Mutating an antibody Fv against thioredoxin

Target, thioredoxin from Gammaproteobacteria: MTNQVIKLNDQNFESLNKKDAKLVVRLWAEWCAPCQMMSPIYEQVADNLADENIIMGELNIDDFPSVAAKLAVRSIPTVVVFKNGKEINRSVGMMPAPELQALILKD

Starting Fv, numbered sequentially along each chain: VH: EVQLVQSGAEVKKPGSSVKVSCKASGYTSTFVYMHWVRQAPGQGLEWIGEILTAVDKTNYNQKFKDRATLTVDKSTSTAYMELSSLRSEDTAVYYCARQGLGGGPGTGSGIWGQGTLVTVSS VL: DIQMTQSPSSVSASVGDRVTITCKASQGINNELAWYQQKPGKSPKLLIYAASSLQSGVPSRFSDSGSGTDFTLTISSLQPEDFATYFCQQFYGTSVTFGGGTKVEIK

Folding the sequences together gives this model.
Amino acid sequence: MTNQVIKLNDQNFESLNKKDAKLVVRLWAEWCAPCQMMSPIYEQVADNLADENIIMGELNIDDFPSVAAKLAVRSIPTVVVFKNGKEINRSVGMMPAPELQALILKD
Amino acid sequence: EVQLVQSGAEVKKPGSSVKVSCKASGYTSTFVYMHWVRQAPGQGLEWIGEILTAVDKTNYNQKFKDRATLTVDKSTSTAYMELSSLRSEDTAVYYCARQGLGGGPGTGSGIWGQGTLVTVSS
Amino acid sequence: DIQMTQSPSSVSASVGDRVTITCKASQGINNELAWYQQKPGKSPKLLIYAASSLQSGVPSRFSDSGSGTDFTLTISSLQPEDFATYFCQQFYGTSVTFGGGTKVEIK
Repeated sequence: MTNQVIKLNDQNFESLNKKDAKLVVRLWAEWCAPCQMMSPIYEQVADNLADENIIMGELNIDDFPSVAAKLAVRSIPTVVVFKNGKEINRSVGMMPAPELQALILKD
Repeated sequence: EVQLVQSGAEVKKPGSSVKVSCKASGYTSTFVYMHWVRQAPGQGLEWIGEILTAVDKTNYNQKFKDRATLTVDKSTSTAYMELSSLRSEDTAVYYCARQGLGGGPGTGSGIWGQGTLVTVSS
Repeated sequence: DIQMTQSPSSVSASVGDRVTITCKASQGINNELAWYQQKPGKSPKLLIYAASSLQSGVPSRFSDSGSGTDFTLTISSLQPEDFATYFCQQFYGTSVTFGGGTKVEIK
């Protein structure tokens, strides 16, 4: 099974956050060079976690600023991990795949 | 390149209001915090508040919440700070400062206006 | 509110000296801290953003370190143009707080 990175918006963020799965959100923008460098790392981690009950998403902060504001984002890239509709982990900045995978799997 | 140009110095009487403008040029990102910060003569920096320009969400320093109003006119890329019920201790240089979501080129983080001296005298 | 305690309030130093300035936050701020330089009559100038990103055009003699609540700005070899006042700024969450400033003076 391929675990595709889902493009989040203001509607599907809310509905996906209600599912019985972890929701991982990468916040990014087109002008953010570290965000662009992180994209292949994030996709690799999504593939690595394809058999896990984990939804991997990304949110463009320029397209959906209200969602980014709700998450109190002040720096990008940022990865936020949700479980049962609640934020359980967050990390700011670029990170290698093993660290990102550990962040996502931590409870 | 992002630049912030503020309106000119003002002399005000106690009890009046002042509205300082801050015009941005070169701005392309919609997710930007515009901060307002003042510095009284010989003093440190004091945060007044911020406005998240994409959604007009404001956060204020509690000290200023009842007297300060932050707004943005998106059509002119101009931010405004209005301070009411002025008193002599409000004499300061008022700065606008832009915070983008990163420190890289083109984000405009760490860009400050030139400052606007507001003098409140009886 | 998150208080930022900056020390020392001033330092007398000679060209070539190593200068160390500290900021302590009253709570964890997730490396959401910036360092500024201000010269008399001028606006502050950003040196370091998000506790590790040196601004373009800022000399490599400026560096920071620290995490959690304790942060340090280091000037490895003081130059004549570095005599100024330095401020830290936290931007964690929905508030902003500046440190009290450190004036670096010629000895």

Every structure and binding outcome here comes from computation rather than experiment.

1. Can the heavy Q99->E variant out-bind the starting sequence? Result: No, it is predicted to fall short. The mutation turns a neutral amide in CDR-H3 into an acid. Neither Fv can be placed reliably on the target, so contacts cannot explain the loss.

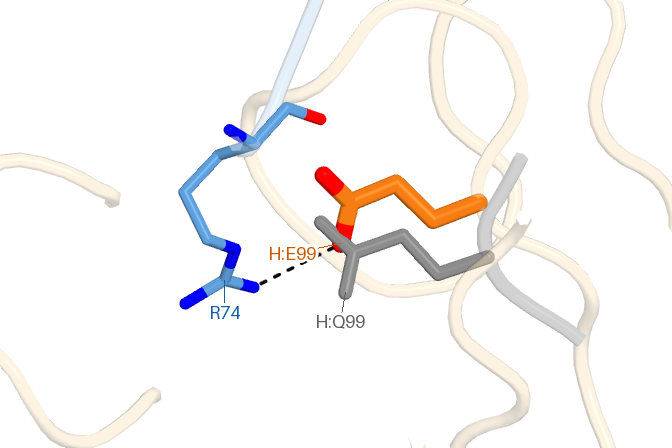
Heavy Q99->E is shown with target R74, with the old side chain gray, the new one orange and the target blue. Each close-up shows one of several predicted models, with close polar atoms joined by dashes; the discussion ignores those that don't recur across predictions.

2. How does heavy T30->N/Y33->E change affinity for the target? Result: Probably lowers it. CDR-H1 gains an amide and trades an aromatic ring for a negative charge. The binding mode remains uncertain, and the starting Fv stays the parent sequence.

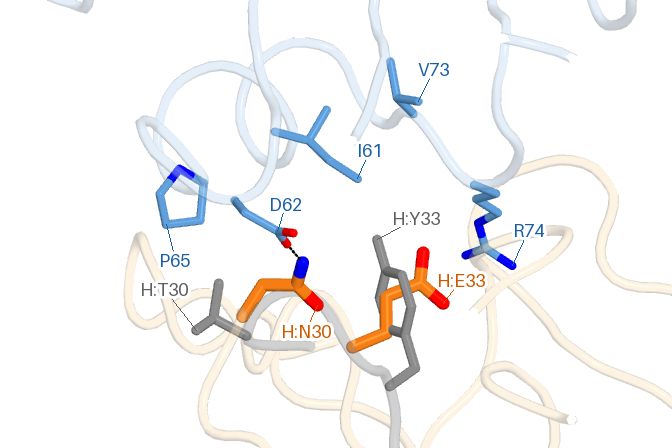
Heavy T30->N/Y33->E is shown with target I61, D62, P65, V73 and R74.

3. Pick the right word for the heavy G103->A variant's predicted binding: stronger or weaker? Result: Stronger, and it becomes the parent sequence. The Fv now takes a definite position, although heavy A103 makes no consistent contact with the target. Alanine allows fewer backbone shapes than glycine, so it may help by steadying CDR-H3.

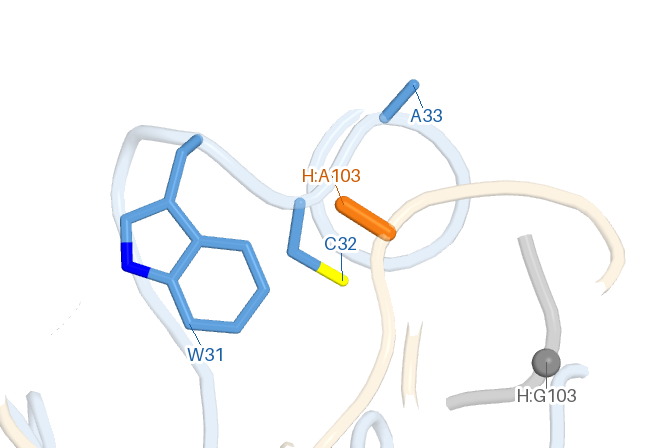
Heavy G103->A is shown with target W31, C32 and A33, the old binder overlaid on the new pose.

4. Can the heavy S29->R/F31->Y/L101->T variant out-bind the parent sequence? Result: Yes, it is predicted to, and all three mutations carry forward. Heavy R29 rests against target W31, which serine only grazes. Heavy Y31 still lies against target I61, P65 and A68, and its added hydroxyl allows hydrogen bonds to the backbone of target A68, A69 and V73. Heavy T101 trades leucine's packing along target V73 to I76 for contact with W31, keeping a backbone hydrogen bond with I76. Elsewhere, light E32 gains a salt bridge to target R90 and light N31 a bond to the target V92 backbone, while some hydrogen bonds to target V73 and R74 disappear. No single mutation can take the credit.

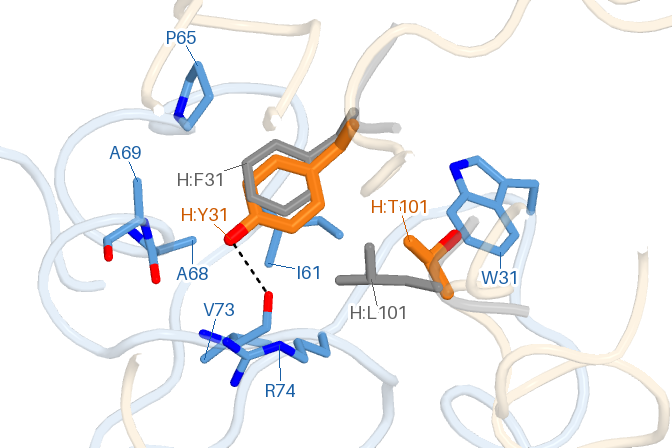
Heavy F31->Y/L101->T is shown with target W31, I61, P65, A68, A69, V73 and R74.

5. How does heavy R29->S/T101->L change affinity for the target? Result: Probably lowers it. Heavy S29 loses hold of target W31. Heavy L101 touches target W31, I61 and R74 to I76, but lacks the backbone bond with I76. Since heavy Y31 remains, heavy R29, T101 or both appear to contribute in their own right.

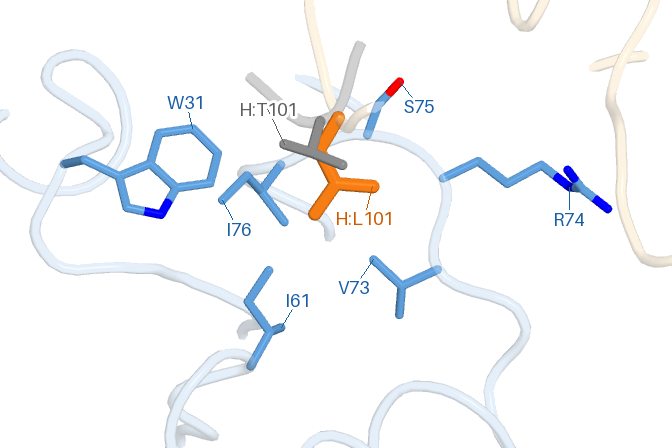
Heavy T101->L is shown with target W31, I61 and V73 to I76.

6. Is the heavy R29->S/Q99->M/T101->L variant's predicted binding stronger or weaker? Result: Weaker. Heavy S29 does reach target W31 here, but heavy M99 only brushes target R74, where glutamine fits closely. Heavy L101 makes glancing contacts and lacks the bond with target I76, and light N30 loses its bond to the target R90 backbone. The more hydrophobic loop seems to fit less well.

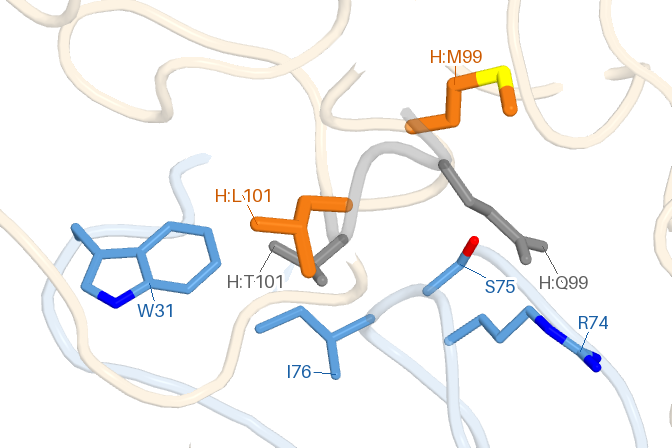
Heavy Q99->M/T101->L is shown with target W31, R74, S75 and I76.

7. Can the heavy P105->I variant out-bind the parent sequence? Result: No, it is expected to fall short. Proline has no lasting target contact, while isoleucine skims target I76. Heavy A54 gains contact with target P65, but heavy T101 loses its backbone bond with target I76, and light N30 and E32 lose packing against target R90. Proline may therefore matter for the loop's shape.

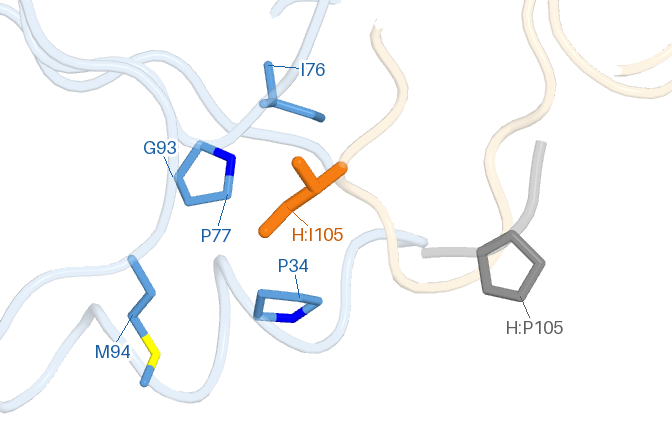
Heavy P105->I is shown with target P34, I76, P77, G93 and M94, the old binder overlaid on the new pose.

8. How does heavy T30->S/G102->E change affinity for the target? Result: Probably raises it, and both mutations are kept. Where glycine just grazes target W31 and I76, heavy E102 lies against target W31 and C32 and hydrogen-bonds to the A33 backbone. That residue begins a helix, where exposed backbone NH groups generally suit a carboxylate. Heavy S30 brushes target D62, and light N31 gains packing against target V92. The contacts point to the glutamate, but it is not tested alone.

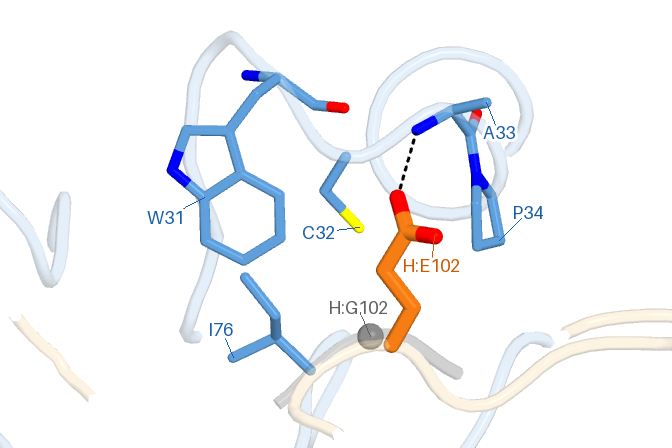
Heavy G102->E is shown with target W31, C32, A33, P34 and I76.

9. Pick the word for the heavy Y31->F/A103->W variant's predicted binding: stronger or weaker? Result: Much weaker. Heavy F31 keeps the ring packing but, without a hydroxyl, loses the bonds to target A68, A69 and V73. In the parent sequence, heavy A103 now shares a backbone bond with target I76; tryptophan loses it and scarcely reaches target W31. Heavy E102 also loses its bond to target A33. Both the missing hydroxyl and the added bulk could be responsible.

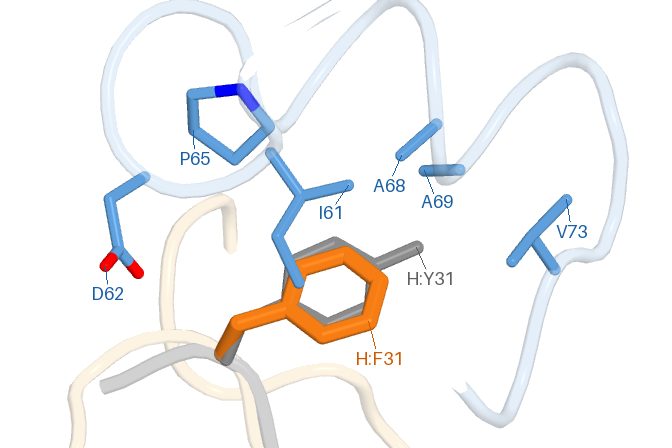
Heavy Y31->F is shown with target I61, D62, P65, A68, A69 and V73.

10. Can the heavy G104->E/light N31->Q variant out-bind the parent sequence? Result: No, its predicted binding falls short. Light Q31, one carbon longer than asparagine, loses both packing and hydrogen bonding with target V92. Heavy E104 meets target W31, whereas glycine skims P34. Heavy A103 gains packing against target W31 and C32, but heavy E102 leaves W31, and heavy P-free backbone bonds from G100 and T101 to target S75 and I76 are lost. The new packing apparently cannot make up for these losses.

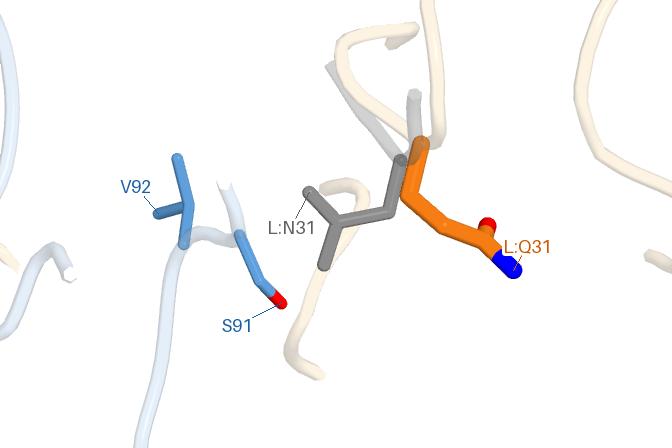
Light N31->Q is shown with target S91 and V92.

11. How does heavy Y33->M/G100->P change affinity for the target? Result: Probably raises it, and this variant becomes the parent sequence. Heavy M33 lies against target R74 as tyrosine does, and heavy P100 preserves the backbone bond to target S75. Heavy Y31 even loses its bond to target A68, so the contacts do not explain the gain. Proline may stiffen CDR-H3 in a useful shape, but its effect is not separated from methionine's.

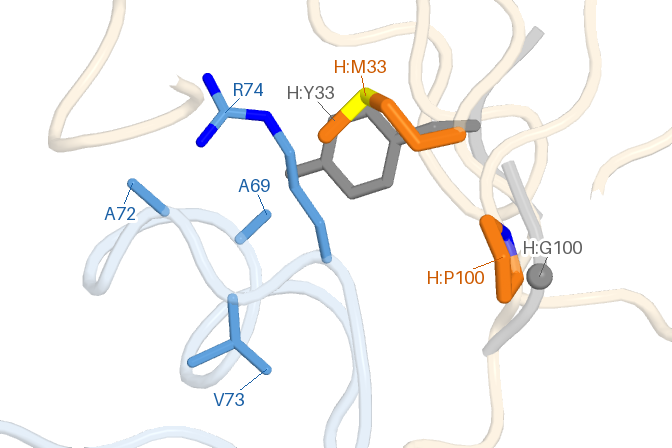
Heavy Y33->M/G100->P is shown with target A69, A72, V73 and R74.

12. Is the heavy Y31->E/A103->E variant's predicted binding stronger or weaker? Result: Much weaker, with no reliable placement on the target. In the parent sequence, heavy Y31 covers target I61, P65 and A68, and heavy A103 bonds with the target I76 backbone. Burying charges beside these nonpolar residues is plausibly costly.

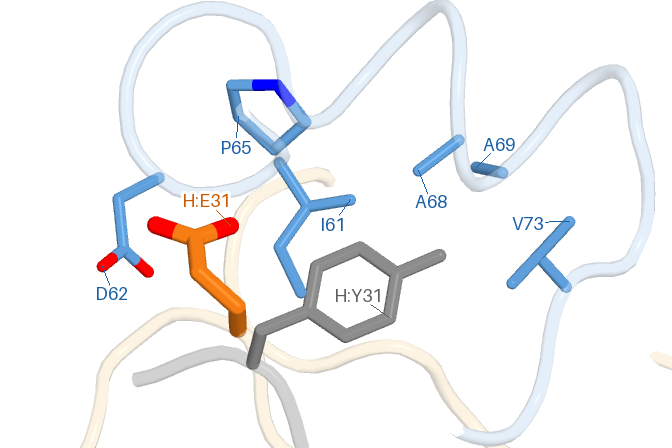
Heavy Y31->E is shown with target I61, D62, P65, A68, A69 and V73.

13. Can the heavy A103->E/light N31->Y variant out-bind the parent sequence? Result: No, it is predicted to fall far short. Heavy E103 reaches target W31 and heavy T101 gains contact with target S75, but both lose their backbone bonds with I76. Heavy E102 comes away from target W31 and C32. Light Y31 replaces asparagine's bond and packing at target V92 with faint contacts to target S91, V92 and E99. Either larger side chain may unsettle the fit.

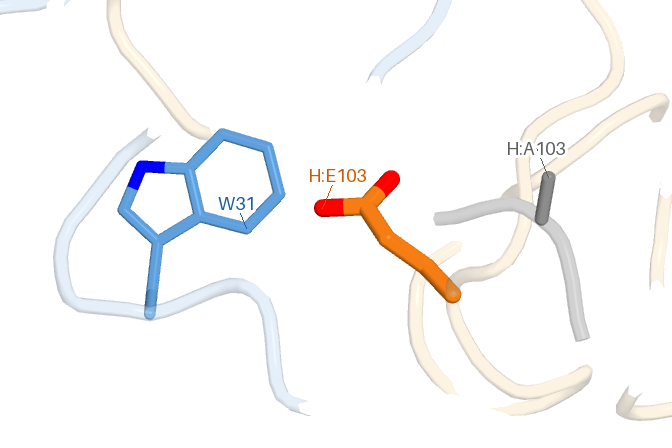
Heavy A103->E is shown with target W31, the old binder overlaid on the new pose.

14. How does heavy M33->D/heavy K57->Y/light A50->I change affinity for the target? Result: Probably lowers it sharply. In the parent sequence, these residues rest against target R74, A69 and V92, respectively. The variant has no dependable binding mode, so the cause is unclear. Lost methionine packing and crowding by the bulkier replacements are both possible.

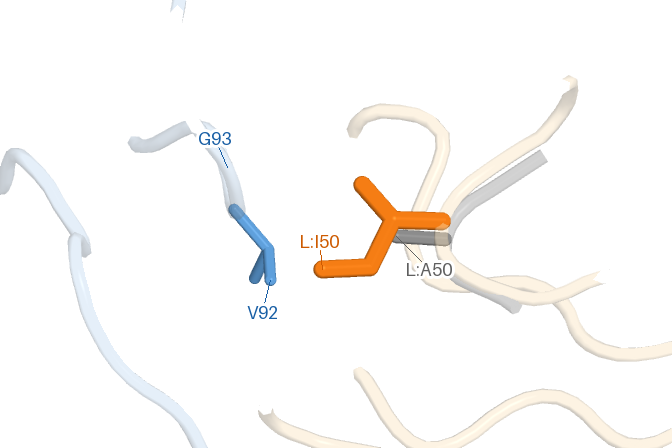
Light A50->I is shown with target V92 and G93, the variant overlaid on the earlier design's pose.

15. Pick the word for the light V96->H variant's predicted binding: stronger or weaker? Result: Much weaker. This CDR-L3 valine hardly meets target R74, whereas histidine presses against it and forms a hydrogen bond, so the contacts do not explain the loss. One possibility is that burying a larger, polar ring beside arginine costs more than the bond returns.

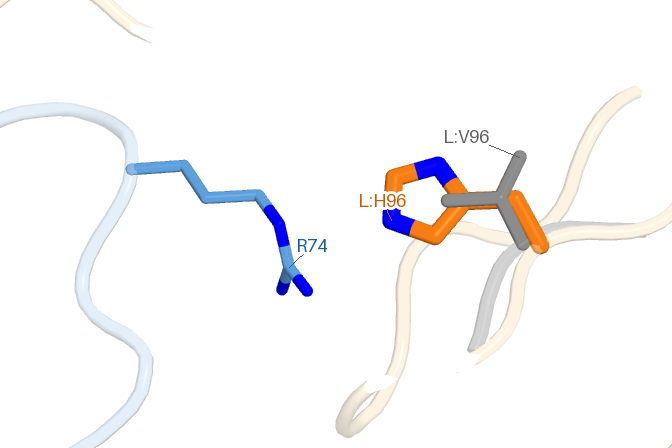
Light V96->H is shown with target R74.

16. Can the heavy A103->Q variant out-bind the parent sequence? Result: No, it is predicted to fall short. Glutamine keeps the backbone bond with target I76 and adds one with target M94, which leaves the loss unexplained by contacts. Together with the tryptophan and glutamate variants, this single mutation suggests that the position prefers a small side chain.

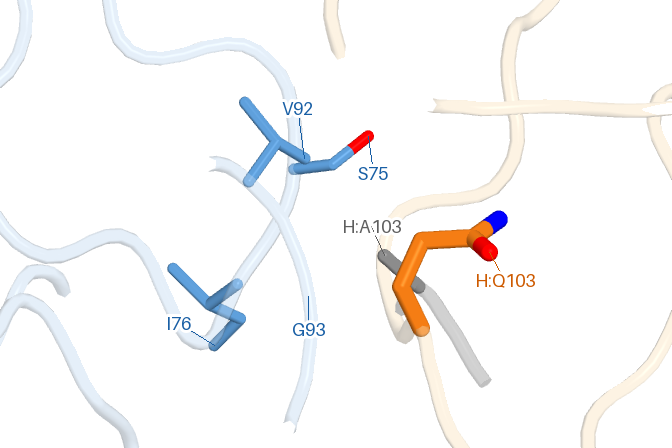
Heavy A103->Q is shown with target S75, I76, V92 and G93.

The best design is variant 11, which is predicted to bind far better than the start. It carries heavy S29->R/T30->S/F31->Y/Y33->M/G100->P/L101->T/G102->E/G103->A and an unchanged light chain.

Final sequence: VH: EVQLVQSGAEVKKPGSSVKVSCKASGYTRSYVMMHWVRQAPGQGLEWIGEILTAVDKTNYNQKFKDRATLTVDKSTSTAYMELSSLRSEDTAVYYCARQPTEAGPGTGSGIWGQGTLVTVSS VL: DIQMTQSPSSVSASVGDRVTITCKASQGINNELAWYQQKPGKSPKLLIYAASSLQSGVPSRFSDSGSGTDFTLTISSLQPEDFATYFCQQFYGTSVTFGGGTKVEIK

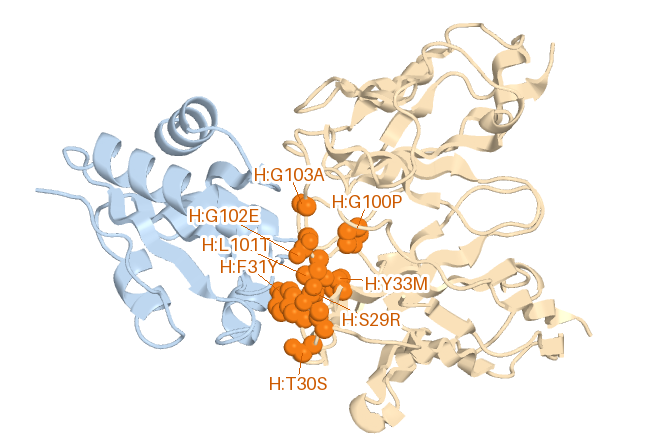
The final complex is shown with the target pale blue, the binder pale orange and side chains that differ from the start as orange spheres.

The predictions favor a CDR-H3 that binds through its backbone, with heavy P100 bonding to target S75 and heavy T101 and A103 to target I76. Alanine at heavy 103 and proline at heavy 105 are each supported by single mutations. Beside them, heavy E102 covers target W31, C32 and P34, and the long heavy R29 also reaches W31. Heavy 31 appears to need tyrosine, with a ring for target I61, P65 and A68 and a hydroxyl for the nearby backbone. Heavy L52, V55 and K57 add packing at target P65 and A69.

Around target R74, the favored design has a salt bridge from heavy E50, packing from heavy M33, heavy Q99 and light F91, backbone bonds from light F91 and G93, and a compact valine at light 96. Light Y49 bonds to target S75, while polar light N30, N31 and E32 and small light A50 hold the target strand at R90 and V92.

The predictions disfavor residues larger than alanine at heavy 103, isoleucine at heavy 105 and histidine at light 96. Less certainly, because those mutations come in combinations, they disfavor replacing heavy Y31 or enlarging light N31. Extra contacts alone do not ensure better predicted binding, especially when they come at the cost of backbone bonds to target I76.